Scientist: How does a binder grip a largely helical surface where small hydrophobic patches lie beside a run of acidic side chains? That is the problem posed by this bacterial DUF7660 domain-containing protein, and our binder is a nanobody.

The target sequence is MKLHDLLESVTDEQSFLAFVEALREDREIDATAEKASPSSPYGPTQGGWENVTIESFLESACSWAEDTGFGESQNLSDASPWRKFATFLYLGKIYE

The starting nanobody is EVQLVESGGGLVQAGGSLRLSCVASGIDIGGRFMAWYRQPPGNERDWVATIGRYGTNYADSVKGRFTVSRDNAKNTLYLQMNSLEPEDTATYYCWDLRERIWGQGTLVTVSS

Modelled complex:
Amino acid sequence: MKLHDLLESVTDEQSFLAFVEALREDREIDATAEKASPSSPYGPTQGGWENVTIESFLESACSWAEDTGFGESQNLSDASPWRKFATFLYLGKIYE
Amino acid sequence: EVQLVESGGGLVQAGGSLRLSCVASGIDIGGRFMAWYRQPPGNERDWVATIGRYGTNYADSVKGRFTVSRDNAKNTLYLQMNSLEPEDTATYYCWDLRERIWGQGTLVTVSS
């Protein structure tokens, strides 16, 4: 399952919550895989998580928001607030 | 062993409705993150809908026409498909995120 596909379809509370569940499940699956076969501490995890602590996740999401004008530079100005916030959380996973 | 078995596909006229079923065994589907996918003839599998504990999400092409639901007592996931279009013709698959497994698929053909 591609989180990006779900993210692009977020428009309301229900789709936002479904996306957040998918993100949480993705982290849980990744953490289980990392426990069984750890990746290098200097790169992303097997599931592509750049940020694996609450602190780094939040810092990276905020850095993305600052760097992009909360997605304005990525054409999110007209997206629903639900999609903007879902994007913020997704970038907490992948932004470095 | 975890298994997912889809059923309910068939031939339907454009504008019609179908309900697909996905019966699960080896897992309790209650509260699990599950999805429907479809593979049009000669194409890649495309995401259709997700259902979790707290919400649902739909691909833009099916929003307002398709509804995902489940009956925990029957351990069954459903896809209610209304206002069907020829572009909905595909093999439909049920999927479980945690186990990363697919069903065998059920063919839906929508004629004009």

Colleague: All structures and binding outcomes here are computed, not measured. Numbering runs sequentially along each chain, without an antibody scheme. Every swap is in the nanobody, and each round is compared with the baseline, the best design so far.

Scientist: Rate p.Phe33Ile in CDR1 with p.Gly52Ala in CDR2 as positive, negative or null for affinity.

Colleague: Positive, by prediction, so both enter the baseline. Phe33 lies against target Met1, Leu6, Glu21 and Ala22, whereas the smaller Ile33 rests on Glu21 and Glu25. Ala52 adds a methyl against target Glu21, which glycine only grazes. Both may exploit the hydrocarbon stems of the glutamates, but their contributions can't be separated.

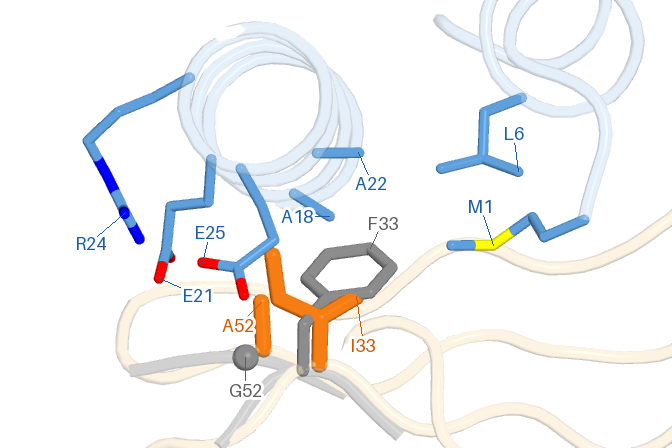
Swaps p.Phe33Ile and p.Gly52Ala near target Glu21 and Glu25, with old side chains gray, new ones orange and target residues blue. In every panel, a dashed line is a polar contact in that particular model; only those that persist from model to model count as bonds in the text.

Scientist: Would p.Tyr54Gly in CDR2 with p.Arg98Lys in CDR3 disrupt binding?

Colleague: Yes, severely, in the prediction. Gly54 keeps the backbone hydrogen bond to target Glu21 but has no ring to cover Leu17 and Glu21. Arg98 forms salt bridges with target Glu25 and Glu28, while Lys98, despite the same charge, merely brushes Glu25. Either loss could be responsible.

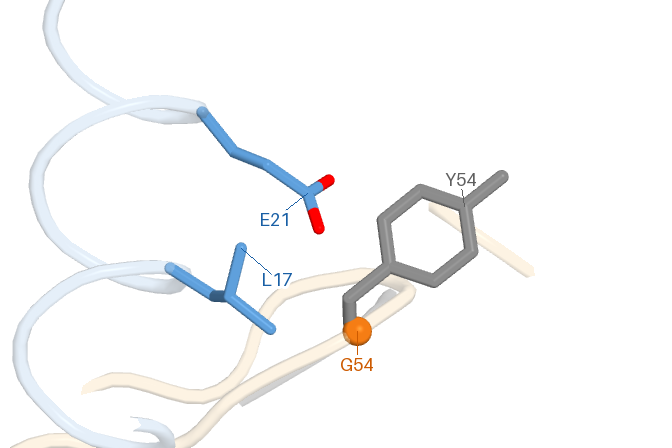
The p.Tyr54Gly swap beside target Leu17 and Glu21.

Scientist: What would you anticipate from p.Ile33Asp with p.Tyr58Phe in CDR2?

Colleague: A steep predicted decline, with no reliable placement of the nanobody. Ile33 sits against target Glu21 and Glu25, which would plausibly repel an aspartate. Tyr58 bonds to target Ser9 through its backbone, which phenylalanine could also do, though its hydroxyl may have another role.

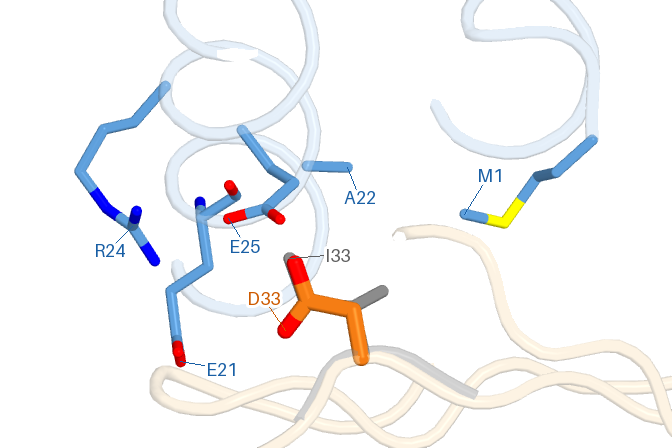
The p.Ile33Asp variant laid onto the earlier pose, near target Glu21 and Glu25.

Scientist: Suppose I say p.Gly55Leu in CDR2 impairs recognition. True?

Colleague: True, recognition is predicted to suffer badly, and the complex has no dependable pose. Gly55 skims target Gln14, Ala18 and Glu21. I infer that the loop runs too close to the helix for leucine, or needs a backbone shape that glycine adopts easily.

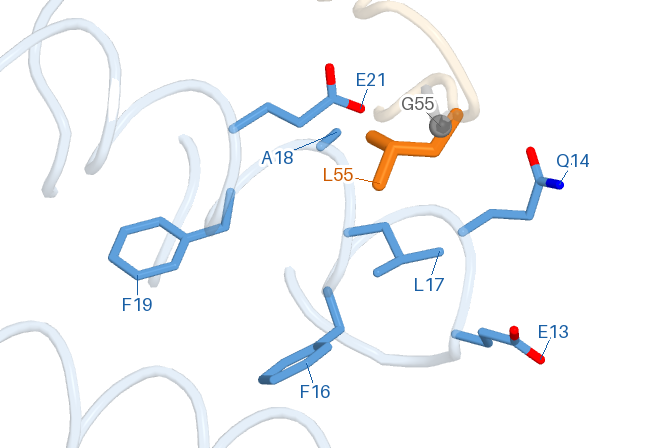
The p.Gly55Leu variant laid onto the earlier pose, near target Gln14, Ala18 and Glu21.

Scientist: Does p.Asn57Ile, also in CDR2, make a better or a worse binder?

Colleague: A better one, as modelled, and it joins the baseline. Asn57 hydrogen-bonds to the backbone of target Leu6 and touches Ser9 and Ser15. Ile57 gives up that bond but nestles among Leu6, Ser9, Val10, Ser15 and Ala18. Covering this partly hydrophobic patch apparently outweighs the loss, even though nanobody Thr50 also leaves target Leu6 and Lys63 loses its bond to the backbone of target Ser9.

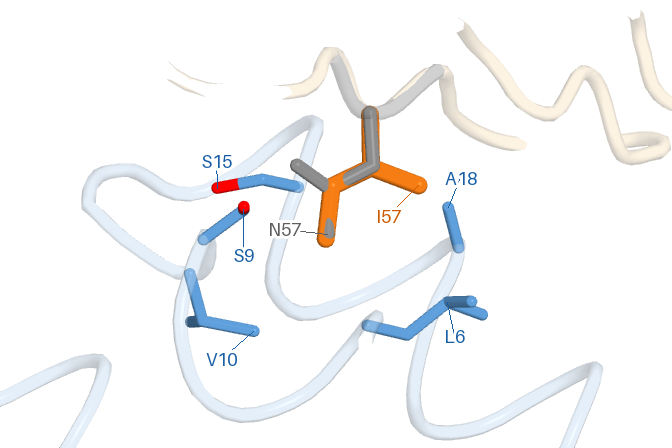
The p.Asn57Ile swap among target Leu6, Ser9, Val10, Ser15 and Ala18.

Scientist: Does p.Gly55Pro with p.Tyr58Asn do anything to binding?

Colleague: Yes, it greatly weakens predicted binding, leaving the pose uncertain. Proline would constrain the loop where Gly55 passes target Gln14, Leu17, Ala18 and Glu21. Asn58 removes an aromatic ring next to the backbone bond with target Ser9. Either could unsettle CDR2.

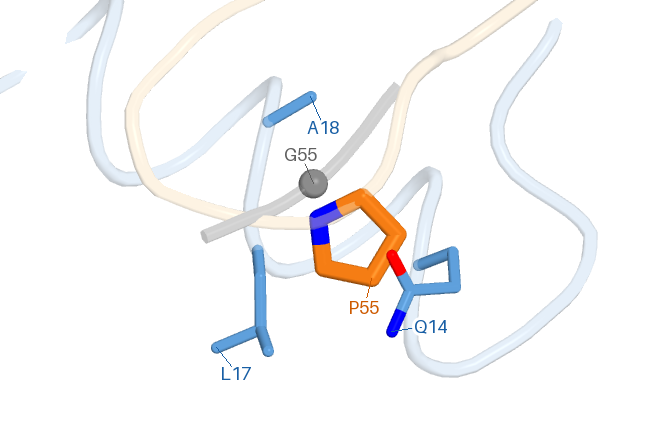
The p.Gly55Pro variant laid onto the earlier pose, near target Gln14, Leu17 and Ala18.

Scientist: How do you rate p.Gly30Ser in CDR1 for affinity?

Colleague: Null, most likely, as computed, so the baseline stays. Neither residue makes steady contact with the target. Nanobody Tyr37 loses a hydrogen bond to the backbone of target Met1, with no evident cost.

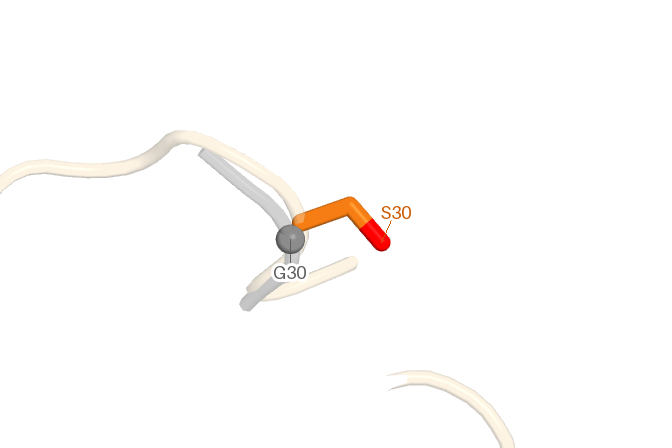
The p.Gly30Ser swap, with no target residue close enough to draw.

Scientist: Would p.Ile33Ala with p.Thr50Ser in CDR2 disrupt binding?

Colleague: Yes, the prediction is far worse and offers no trustworthy pose. In the baseline, Ile33 meets target Glu21 and Glu25, and Thr50 meets Met1. Both swaps trim away carbon, which may leave gaps in the interface, but neither is tested alone.

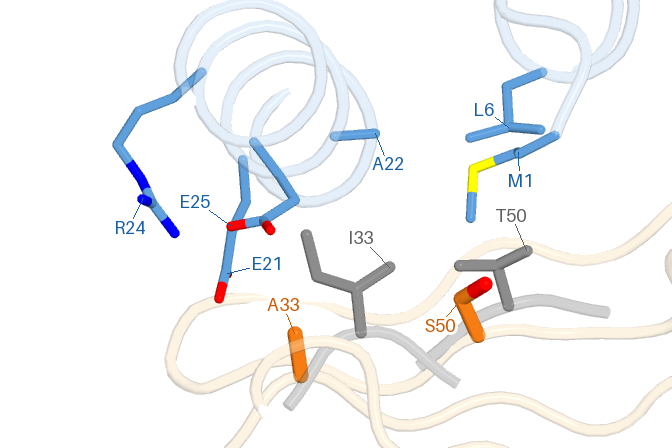
Swaps p.Ile33Ala and p.Thr50Ser, with target Met1, Leu6, Glu21 and Glu25.

Scientist: What outcome would you expect from p.Ile57Leu with p.Arg98Gly?

Colleague: A large decline in predicted binding. Leu57 touches the same target residues as isoleucine, but Gly98 loses the salt bridges to target Glu25 and Glu28, and nanobody Thr50 slips off target Met1. The missing arginine is my main suspect, although leucine's different branching could also matter.

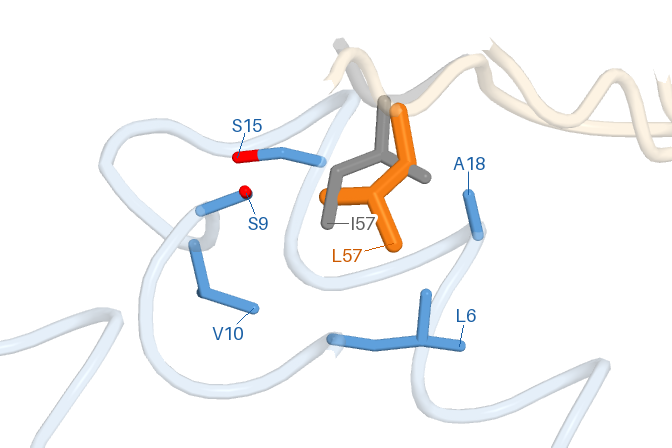
The p.Ile57Leu swap among target Leu6, Ser9, Val10, Ser15 and Ala18.

Scientist: True or false: p.Thr56Lys in CDR2 impairs recognition.

Colleague: False; predicted recognition holds steady, and the baseline is unchanged. Both residues pair their backbone with that of target Gln14 and Ser15, which probably makes the side chain secondary. Nanobody Gly55 gains a backbone hydrogen bond to target Glu21, without clear benefit.

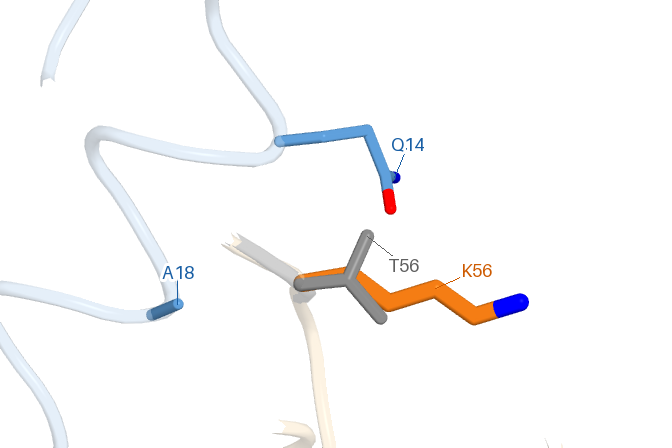
The p.Thr56Lys swap near target Gln14 and Ala18.

Scientist: Is the binder better or worse with p.Gly30Ser and p.Ile57Asn together?

Colleague: Worse, according to the prediction. Ser30 still makes no steady contact. Asn57 recovers its bond to the backbone of target Leu6, and the earlier Thr50 and Lys63 contacts return, but the packing against target Leu6, Val10 and Ala18 goes. Since Ser30 alone is neutral, this points again to the value of isoleucine.

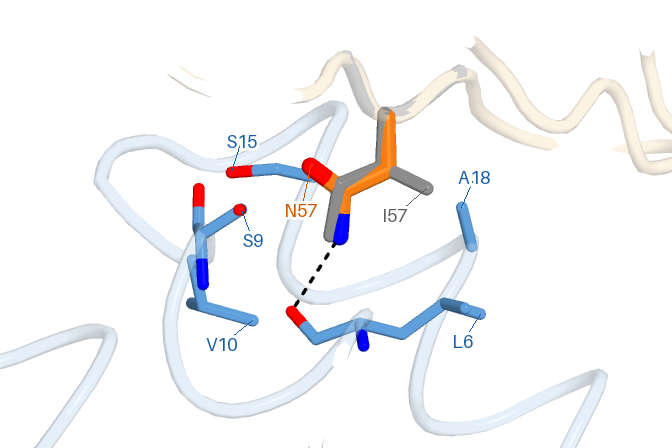
The p.Ile57Asn swap among target Leu6, Ser9, Val10, Ser15 and Ala18.

Scientist: Does p.Gly55Ser with p.Tyr58Thr affect binding at all?

Colleague: Yes, modelled binding is much weaker. Ser55 actually makes more contact than glycine, pressing on target Gln14, Leu17 and Ala18 and hydrogen-bonding to Ala18 and Glu21. But Thr58 loses the backbone bond to target Ser9, nanobody Tyr54 leaves target Leu17, and the bonds from Thr56 to target Gln14 and Tyr37 to target Met1 disappear. Either swap may displace the loop, so new contacts at one position can mislead.

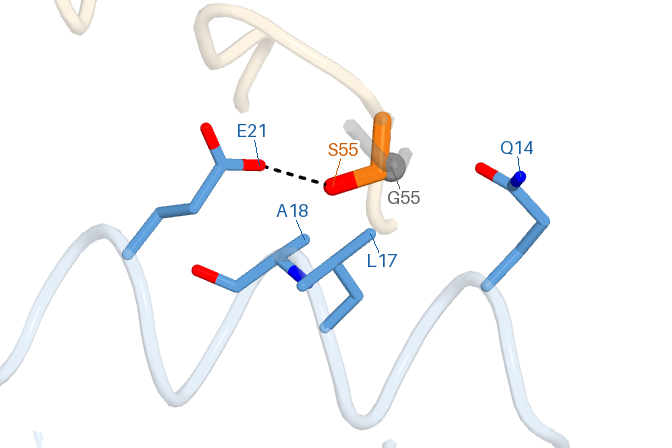
The p.Gly55Ser swap beside target Gln14, Leu17, Ala18 and Glu21.

Scientist: Is p.Ala59Thr in CDR2 positive, negative or null?

Colleague: Most likely null for predicted affinity, so it isn't kept. Alanine and threonine both just graze target Ser9, and the added hydroxyl finds no partner on the target.

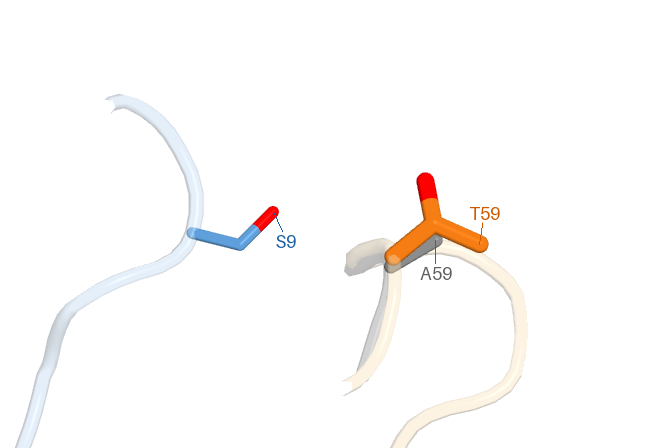
The p.Ala59Thr swap near target Ser9.

Scientist: Would p.Arg53Pro in CDR2 with p.Leu97Thr in CDR3 disrupt binding?

Colleague: Yes, predicted binding drops sharply, and no convincing pose emerges. Arg53 bonds to target Glu21 through its backbone, and proline has no amide hydrogen to donate. Threonine is shorter and more polar than Leu97, which lies against target Met1, Glu25 and Ile29. This pair alone can't apportion the damage.

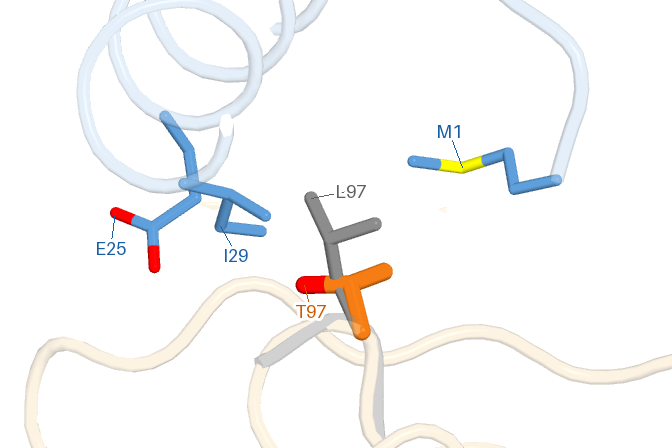
The p.Leu97Thr swap in the variant laid onto the earlier pose, near target Met1, Glu25 and Ile29.

Scientist: And what would you anticipate from p.Leu97Thr by itself?

Colleague: Essentially no predicted change, so Leu97 stays. Thr97 keeps target Met1, loses Ile29 and trades packing on Glu25 for a hydrogen bond, which may compensate. The bond from nanobody Tyr37 to target Met1 also goes. That implicates Pro53, alone or in combination, in the previous round.

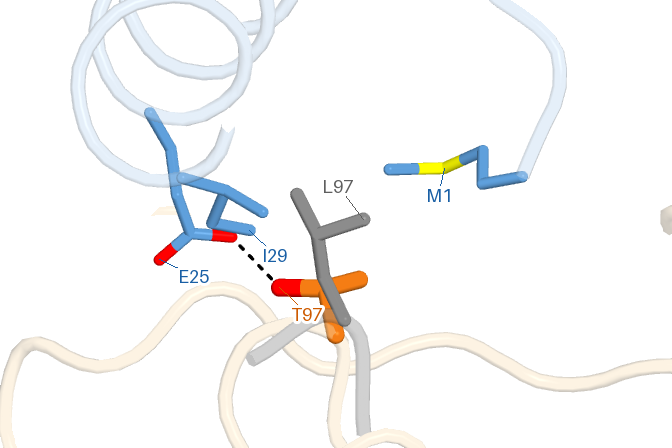
The p.Leu97Thr swap near target Met1, Glu25 and Ile29.

Scientist: I claim that p.Trp95Met in CDR3 impairs recognition. Is that true?

Colleague: Not true; computed recognition is about the same, and the baseline stands. Trp95 rests on target Met1, which Met95 scarcely reaches, while nanobody Arg98 gains packing against target Glu25. Either the tryptophan contact is worth little or that gain offsets it.

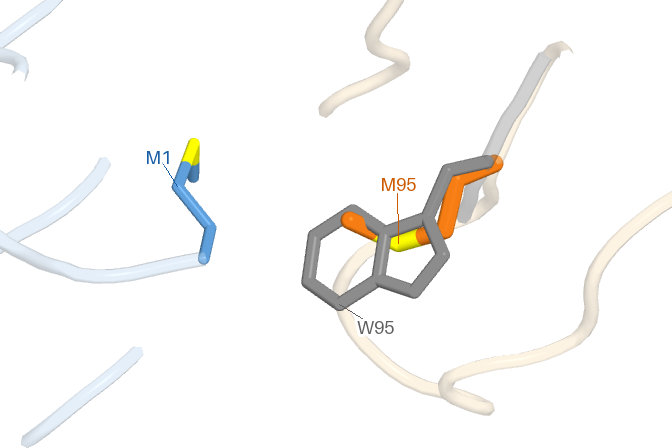
The p.Trp95Met swap near target Met1.

Scientist: Do p.Leu97Met and p.Glu99Leu, both in CDR3, give a better or a worse binder?

Colleague: A better predicted binder, and both are carried forward. Met97 leaves target Met1, keeps Glu25 and Ile29, and adds Ala22 and Asp26, perhaps because its flexible chain can follow the helix. Nanobody Arg98 also settles against target Glu25. Position 99 has no steady contact either way, but removing a negative charge near an acidic surface could help, so neither swap gets sole credit.

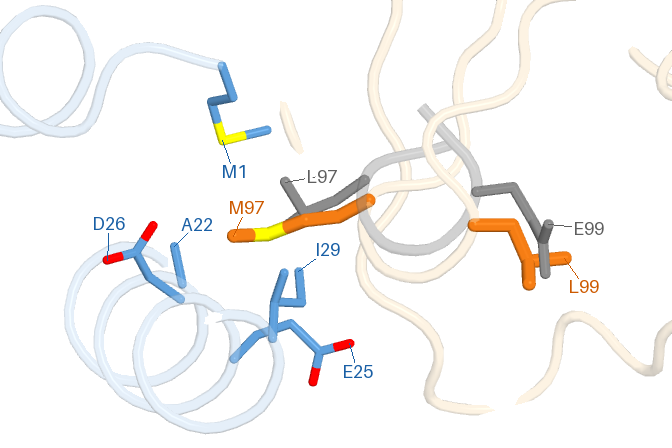
Swaps p.Leu97Met and p.Glu99Leu, with target Ala22, Glu25, Asp26 and Ile29.

Scientist: Does p.Thr56Ser do anything to binding?

Colleague: Not really; it is predicted to be neutral and isn't adopted. As with lysine, the backbone bonds to target Gln14 and Ser15 persist. Nanobody Ala52 picks up contact with target Ala18, to no appreciable effect.

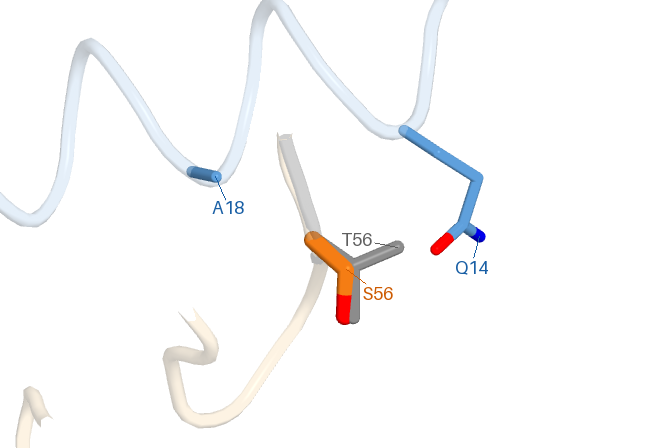
The p.Thr56Ser swap near target Gln14 and Ala18.

Scientist: Which design comes out best overall?

Colleague: The one carrying p.Phe33Ile, p.Gly52Ala, p.Asn57Ile, p.Leu97Met and p.Glu99Leu. Its predicted binding is far better than the starting design's, and its interface is modelled with confidence.

Its sequence is EVQLVESGGGLVQAGGSLRLSCVASGIDIGGRIMAWYRQPPGNERDWVATIARYGTIYADSVKGRFTVSRDNAKNTLYLQMNSLEPEDTATYYCWDMRLRIWGQGTLVTVSS

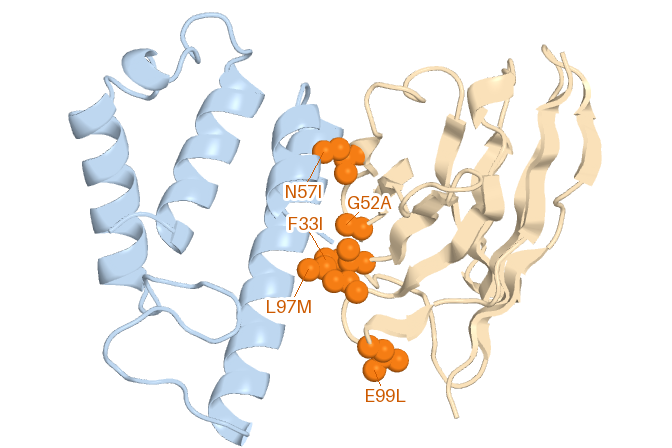
The final complex, with the target pale blue, the nanobody pale orange and side chains that differ from the start as orange spheres.

Scientist: So what does this target want from a binder?

Colleague: The predictions favor hydrophobic side chains fitted closely along its helices. The clearest case is Ile57 on the patch formed by target Leu6, Val10 and Ala18. The best design also sets Ile33 and Ala52 against target Glu21, Tyr54 over Leu17, and Met97 between Ala22 and Ile29, with Arg98 bridging to Glu25 and Glu28. The evidence for those comes from paired swaps, so it is less certain.

They also favor preserving the CDR2 backbone bonds, from positions 53 and 54 to target Glu21, from 56 to Gln14 and Ser15, and from 58 to Ser9. Keep glycine at 55 and, cautiously, tyrosine at 58. Positions 30, 56, 59 and 95 tolerate the swaps tried. Avoid bulk at 55, proline at 53 or 55, an acidic or very small residue at 33, and losing the ring at 54 or the arginine at 98, since each appears only in designs predicted to bind far worse.